Q: The target is the small subunit of nitrite reductase [NAD(P)H] from Gammaproteobacteria: MDRIMSEHSSWISVGKRGDLVPGAGVGARVGQQQIAIFWLEESPEQLYATANLCPFAGVNIIARGIVGDIGGEPVVASPLHKEHFSLLDGRCFEHPEVSLPIWQARLQGDDLQVREPEIMQLLVS

The starting design is a 66-residue minibinder: PKAFIFPQSQYKPKKPNPNKPKVELSFYNPPSGKEKTVEADANDPEEIIAAIKELDAFMEEVIAAQ

Folding the sequences together gives this model.
Amino acid sequence: MDRIMSEHSSWISVGKRGDLVPGAGVGARVGQQQIAIFWLEESPEQLYATANLCPFAGVNIIARGIVGDIGGEPVVASPLHKEHFSLLDGRCFEHPEVSLPIWQARLQGDDLQVREPEIMQLLVS
Amino acid sequence: PKAFIFPQSQYKPKKPNPNKPKVELSFYNPPSGKEKTVEADANDPEEIIAAIKELDAFMEEVIAAQ
Repeated sequence: MDRIMSEHSSWISVGKRGDLVPGAGVGARVGQQQIAIFWLEESPEQLYATANLCPFAGVNIIARGIVGDIGGEPVVASPLHKEHFSLLDGRCFEHPEVSLPIWQARLQGDDLQVREPEIMQLLVS
Repeated sequence: PKAFIFPQSQYKPKKPNPNKPKVELSFYNPPSGKEKTVEADANDPEEIIAAIKELDAFMEEVIAAQ
């Protein structure tokens, strides 16, 4: 059976549990990419991560956004232009043709880890 | 280190000035203890964008100096 769909992506350590801010975003730099990490609740390890670059403003501002909820879906609002992005799939509610890249985030014990999405693997022939 | 975290900066109004409201944008890197704060006109998106770019440049300095 072919295992090329297994979890081959590497988790990257970016910080610690204590670096997270409940109900808010923090930024992280991974290689040349800047990402935003959000912790929505104090108890559960409900972490979300996105690119930090706002496609409308052209600057790394998403981690400074306001976390909220639209119809039960977690979102972050740009503090500059009020666009709302889904923390689940990155789509912009005001401009559905635009989206943020979504990353994965988790806590392994005290270690805060992120993983880049697998989209680049679809380009391989 | 190739990766590091910084806390969310606030869009926080300074003491009110009805003619020129301000926001304060900050960067703090816990492992290095380095921090920087930039003020911008709350009603001027280009000034806010410039402030973010200044903080990003400071971040690059922190990374390079580590």

How does it sit?

A: Structures and effects on binding here are all computed, not measured. Residues are the binder's unless marked as the target's. The first strand pairs with a target strand, F4 and F6 making backbone hydrogen bonds to target R29 and G27. S9 and S26 hydrogen-bond to target R64. Along the helix, I48, I49 and I52 cover a hydrophobic patch of target V59, I61 and L80, D56 hydrogen-bonds to target N60, and E60 forms a salt bridge with target R29.

Q: Taking this as the incumbent, how would you classify S9->A/E60->Q?

A: Predicted to reduce affinity. A9 rests against target V21 but lacks serine's hydrogen bond to target R64, while uncharged Q60 gives up the salt bridge. Either loss could be responsible.

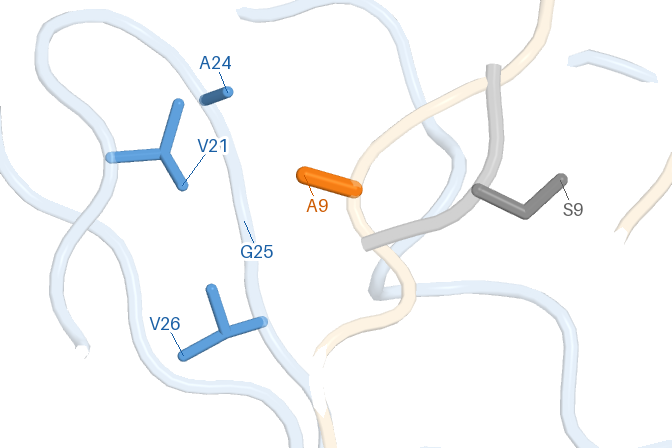
S9->A near target V21 and V26, old binder laid onto the new pose, with the old side chain gray, the new orange and target residues blue. The close-ups each come from a single predicted structure, whose polar contacts are dashed; the text counts only contacts that most of the models share.

Q: Does Q8->S/L25->Q/I52->Q/E60->M disrupt association?

A: Yes, severely in the prediction, with no reliable pose. I52 lay against target V59, I61 and R64, so polar glutamine plausibly suits that spot poorly. E60's charge goes too, and the blame cannot be divided.

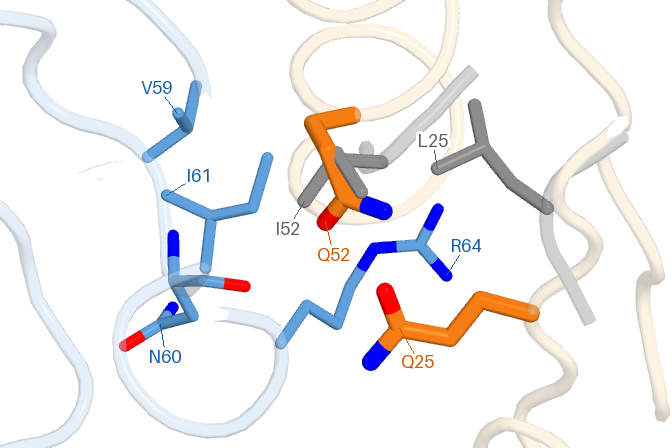
I52->Q and L25->Q with target V59, N60, I61 and R64.

Q: Should we expect L25->I/I63->D to improve the binder?

A: No, expect a decline. I25 leans more on target R64, and helix residue D63 replaces a nonpolar contact with a salt bridge to target R29. A3 loses target V14, however, perhaps offsetting those gains.

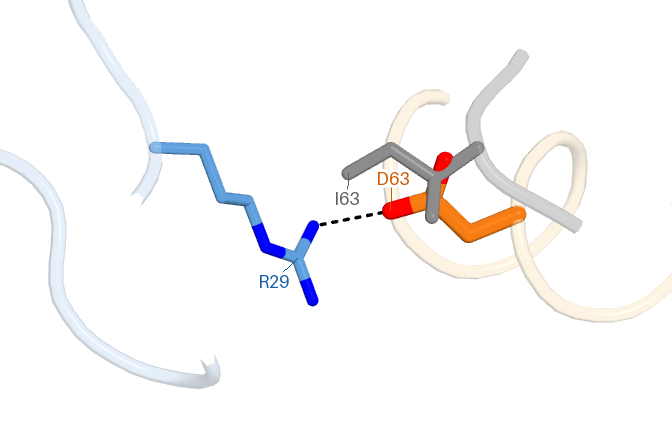
I63->D with target R29.

Q: Does K2->N/P7->R qualify as an improvement?

A: It qualifies; predicted binding rises. N2 adds a backbone hydrogen bond to target G31, extending the strand pairing. Where proline only grazed target V26, R7 reaches the backbone of target G18 and lies against target V21. Either may help, and this design becomes the incumbent.

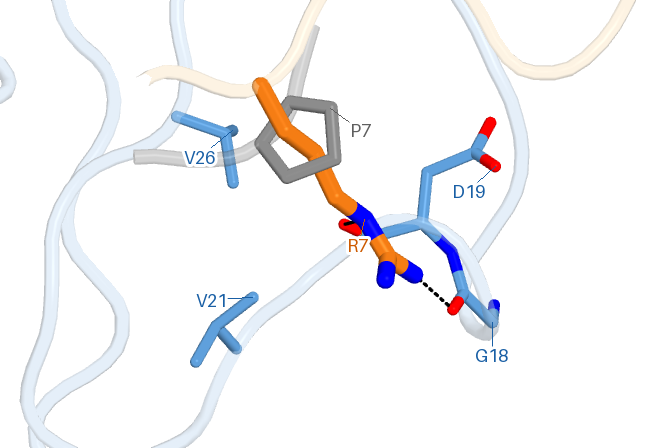
P7->R with target G18, D19, V21 and V26.

Q: Does F6->L/Y11->I/M59->H hurt binding?

A: Yes, the predicted damage is large. L6 keeps phenylalanine's contacts, I11 newly meets target I61, R64 and P79, and H59 shifts from target Q34 to R29. A3 and R7 lose hydrophobic contacts, but the contacts hardly explain so steep a fall.

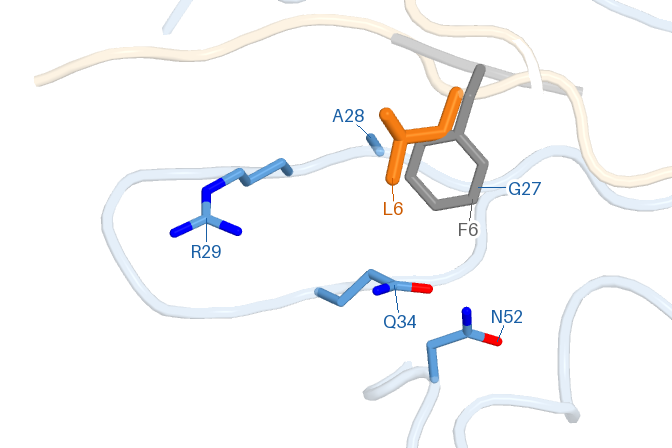
F6->L with target G27, A28 and Q34.

Q: How would you classify F4->D/Y11->F?

A: Neutral, as predicted. D4 keeps the backbone bond to target R29 but loses the ring's contact with it. F11 settles against target I61 and P79, where tyrosine had no steady partner. Loss and gain may cancel; the incumbent stays.

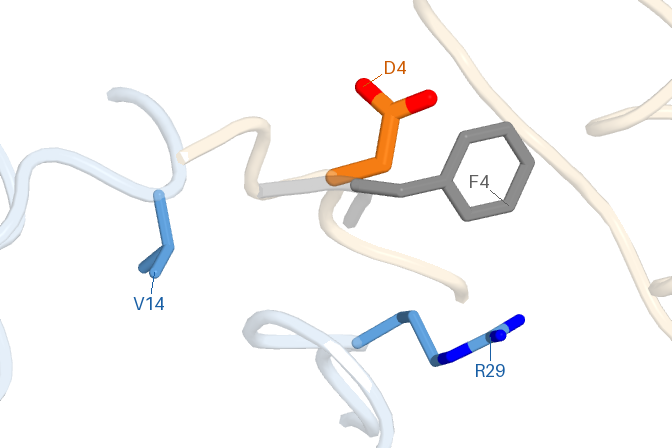
F4->D with target V14 and R29.

Q: Does Q10->M/K15->P disrupt association?

A: No, association is predicted to improve. Q10 only brushed target R64, whereas methionine's flexible, nonpolar chain lies against target R64 and P79. Loop position 15 has no steady contact either way, so M10 is the likelier contributor, though proline could stiffen the loop. Both carry forward.

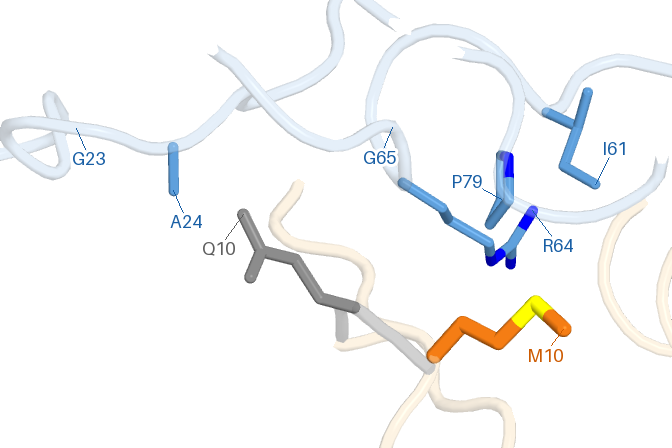
Q10->M with target I61, R64 and P79.

Q: Should we expect improvement from N29->M/P30->L/P45->K/I52->V?

A: No, expect no meaningful change, so none is kept. Position 29 stays off the interface, L30 meets target D19, and K45 meets target L80. V52 retains target V59 and I61 and adds N60, suggesting that a smaller hydrophobic side chain suffices.

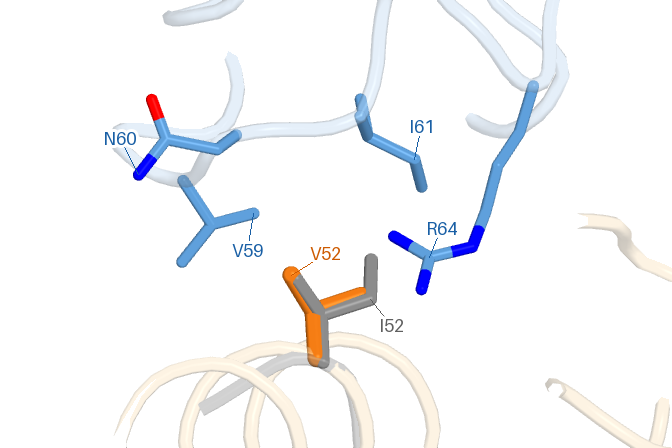
I52->V with target V59, N60, I61 and R64.

Q: Would M10->E/I52->L/L55->V/D56->R count as a gain?

A: No, predicted binding collapses, leaving no trustworthy pose. The design puts a charge where M10 met target P79, reshapes position 52, and reverses the charge of the residue bonded to target N60. Any of these could matter.

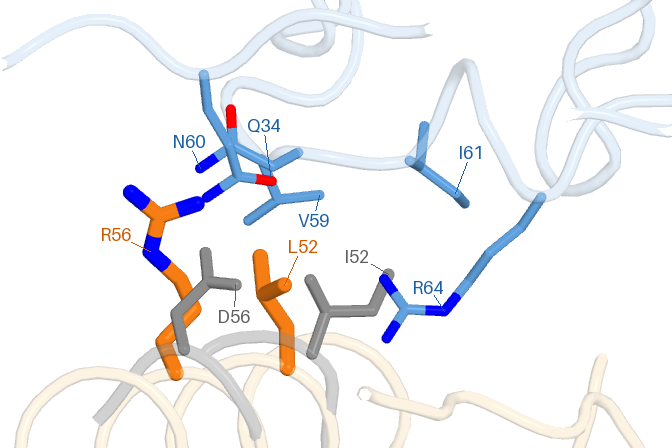
D56->R and I52->L laid onto the earlier pose, with target Q34, V59, N60, I61 and R64.

Q: Does F4->E/D56->Y hurt binding?

A: Yes, badly in the prediction, and the pose is uncertain. An acid at position 4 was tolerated earlier, so suspicion falls on bulky tyrosine replacing the aspartate bonded to target N60.

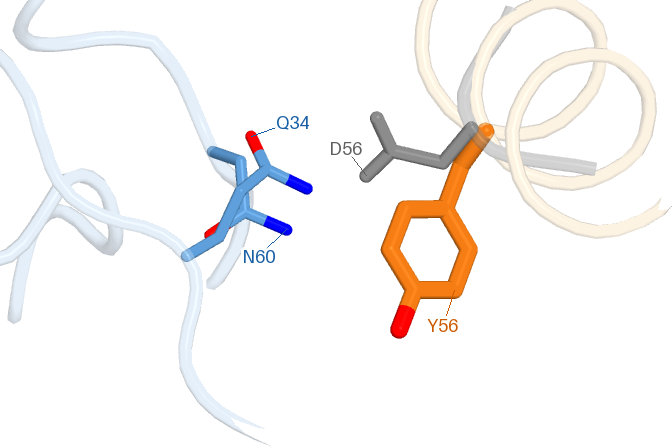
D56->Y laid onto the earlier pose, with target Q34 and N60.

Q: How would you classify A3->L/K53->R/L55->P?

A: Strongly affinity-reducing, by prediction, with no dependable pose. A3 touched target V14 and K53 touched target V59. L55 scarcely met the target, but proline there probably distorts the binding helix.

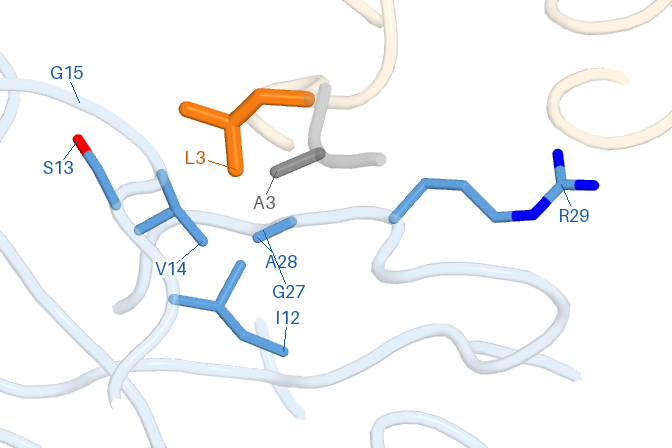
A3->L laid onto the earlier pose, with target I12, V14 and R29.

Q: Does I52->L/L55->R disrupt association?

A: Yes, heavy disruption is predicted. L52 still meets target V59 and I61, and R55 gains a hydrogen bond to target N60's backbone. Yet S9 and S26 both lose their backbone bonds to target R64, which may cost more.

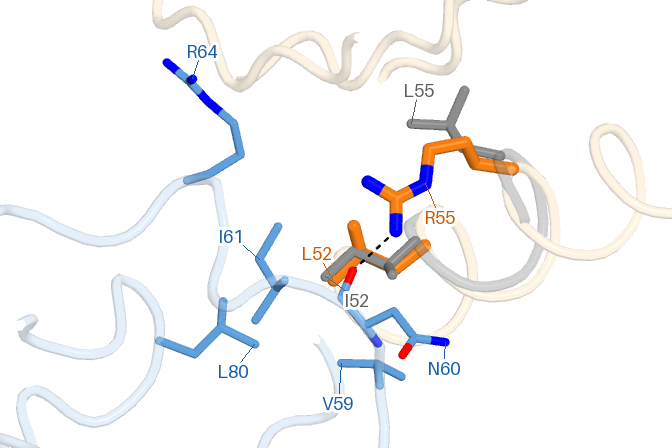
I52->L and L55->R with target V59, N60, I61 and R64.

Q: Should we expect A3->V/I52->V/D56->E to help?

A: Yes, improvement is expected, making this the incumbent. Both valines keep their predecessors' hydrophobic partners. The longer E56 hydrogen-bonds to target Q34 as well as N60, and R7 adds a bond to target D19's backbone. No substitution can claim the gain alone.

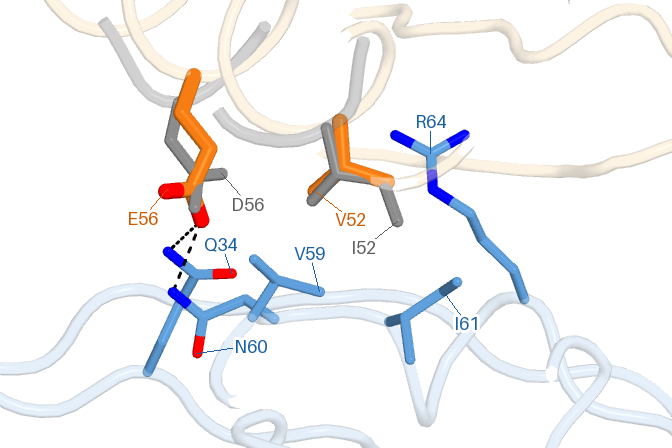
I52->V and D56->E with target Q34, V59, N60 and I61.

Q: Does P30->L/P45->K earn a place?

A: It doesn't; predicted binding drops. L30 contacts target D19 more fully, and K45 adds target H81 to L80. Meanwhile the first strand's contacts rearrange, with P1 losing target I12 and V30, and I5 losing target V14. The cause is unclear.

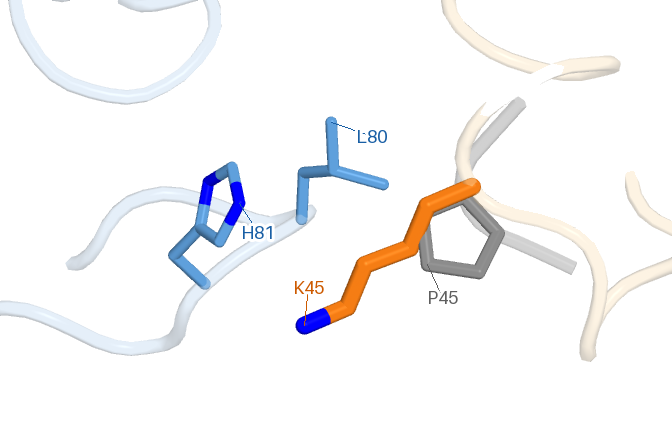
P45->K with target L80 and H81.

Q: Does P45->M/L55->W/E56->L hurt binding?

A: Yes, the predicted loss is large, and no convincing pose emerges. Leucine cannot make E56's side-chain bonds to target Q34 and N60, and tryptophan may crowd the area near target R64.

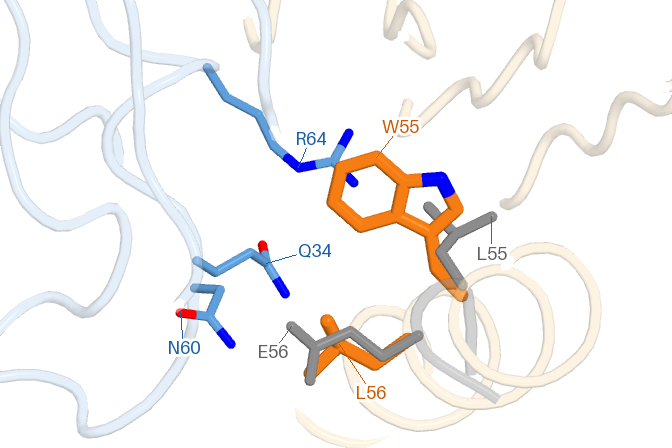
E56->L and L55->W laid onto the earlier pose, with target Q34, N60 and R64.

Q: How would you classify V3->A/F27->L/P45->K/E56->D?

A: Predicted to enhance affinity, so it takes over. The restored A3 still meets target V14, and the restored D56 bonds to both target Q34 and N60, so glutamate's length seems unnecessary. K45 stays against target L80, L27 just reaches target R64, and Q8 gains a hydrogen bond to that arginine. K45 has appeared in neutral, worse and better designs, so its own effect is unresolved.

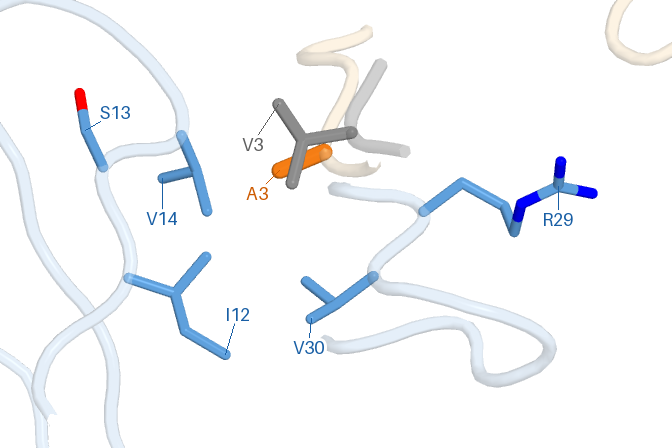
V3->A with target I12, V14 and V30.

Q: Which design is best overall?

A: That last one, predicted to bind far better than the start, through a confidently modelled interface. It carries K2->N/P7->R/Q10->M/K15->P/F27->L/P45->K/I52->V.

Its sequence is: PNAFIFRQSMYKPKPPNPNKPKVELSLYNPPSGKEKTVEADANDKEEIIAAVKELDAFMEEVIAAQ

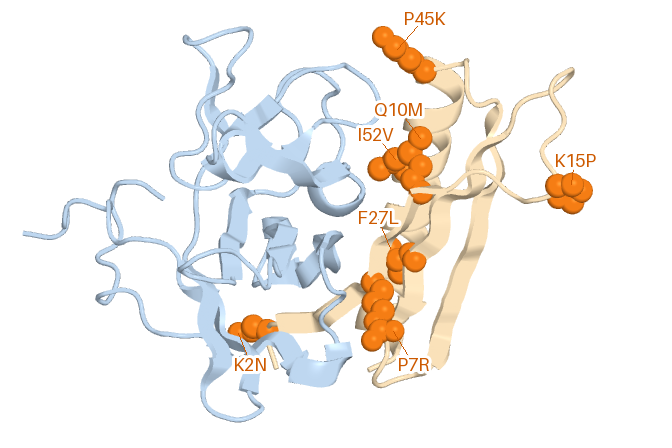
The final complex, target pale blue and binder pale orange, with side chains that differ from the start as orange spheres.

Q: What does this target want from a binder?

A: The predictions favor a strand whose backbone pairs with target G27, R29 and G31, with alanine or valine at 3 against target V14, arginine at 7 reaching target G18 and D19, and methionine at 10 against target P79. Target R64 stays held by Q8, S9 and S26. On the helix, they favor hydrophobic side chains at 48, 49 and 52 over target V59, I61 and L80, with valine or isoleucine at 52. They also favor an acid at 56 for target Q34 and N60, and glutamate at 60 for target R29.

Most substitutions came in groups, so the warnings are tentative. Avoid replacing L55, putting leucine or glutamine at 52, or removing the acid at 56 or 60: every design that does so is predicted to bind worse.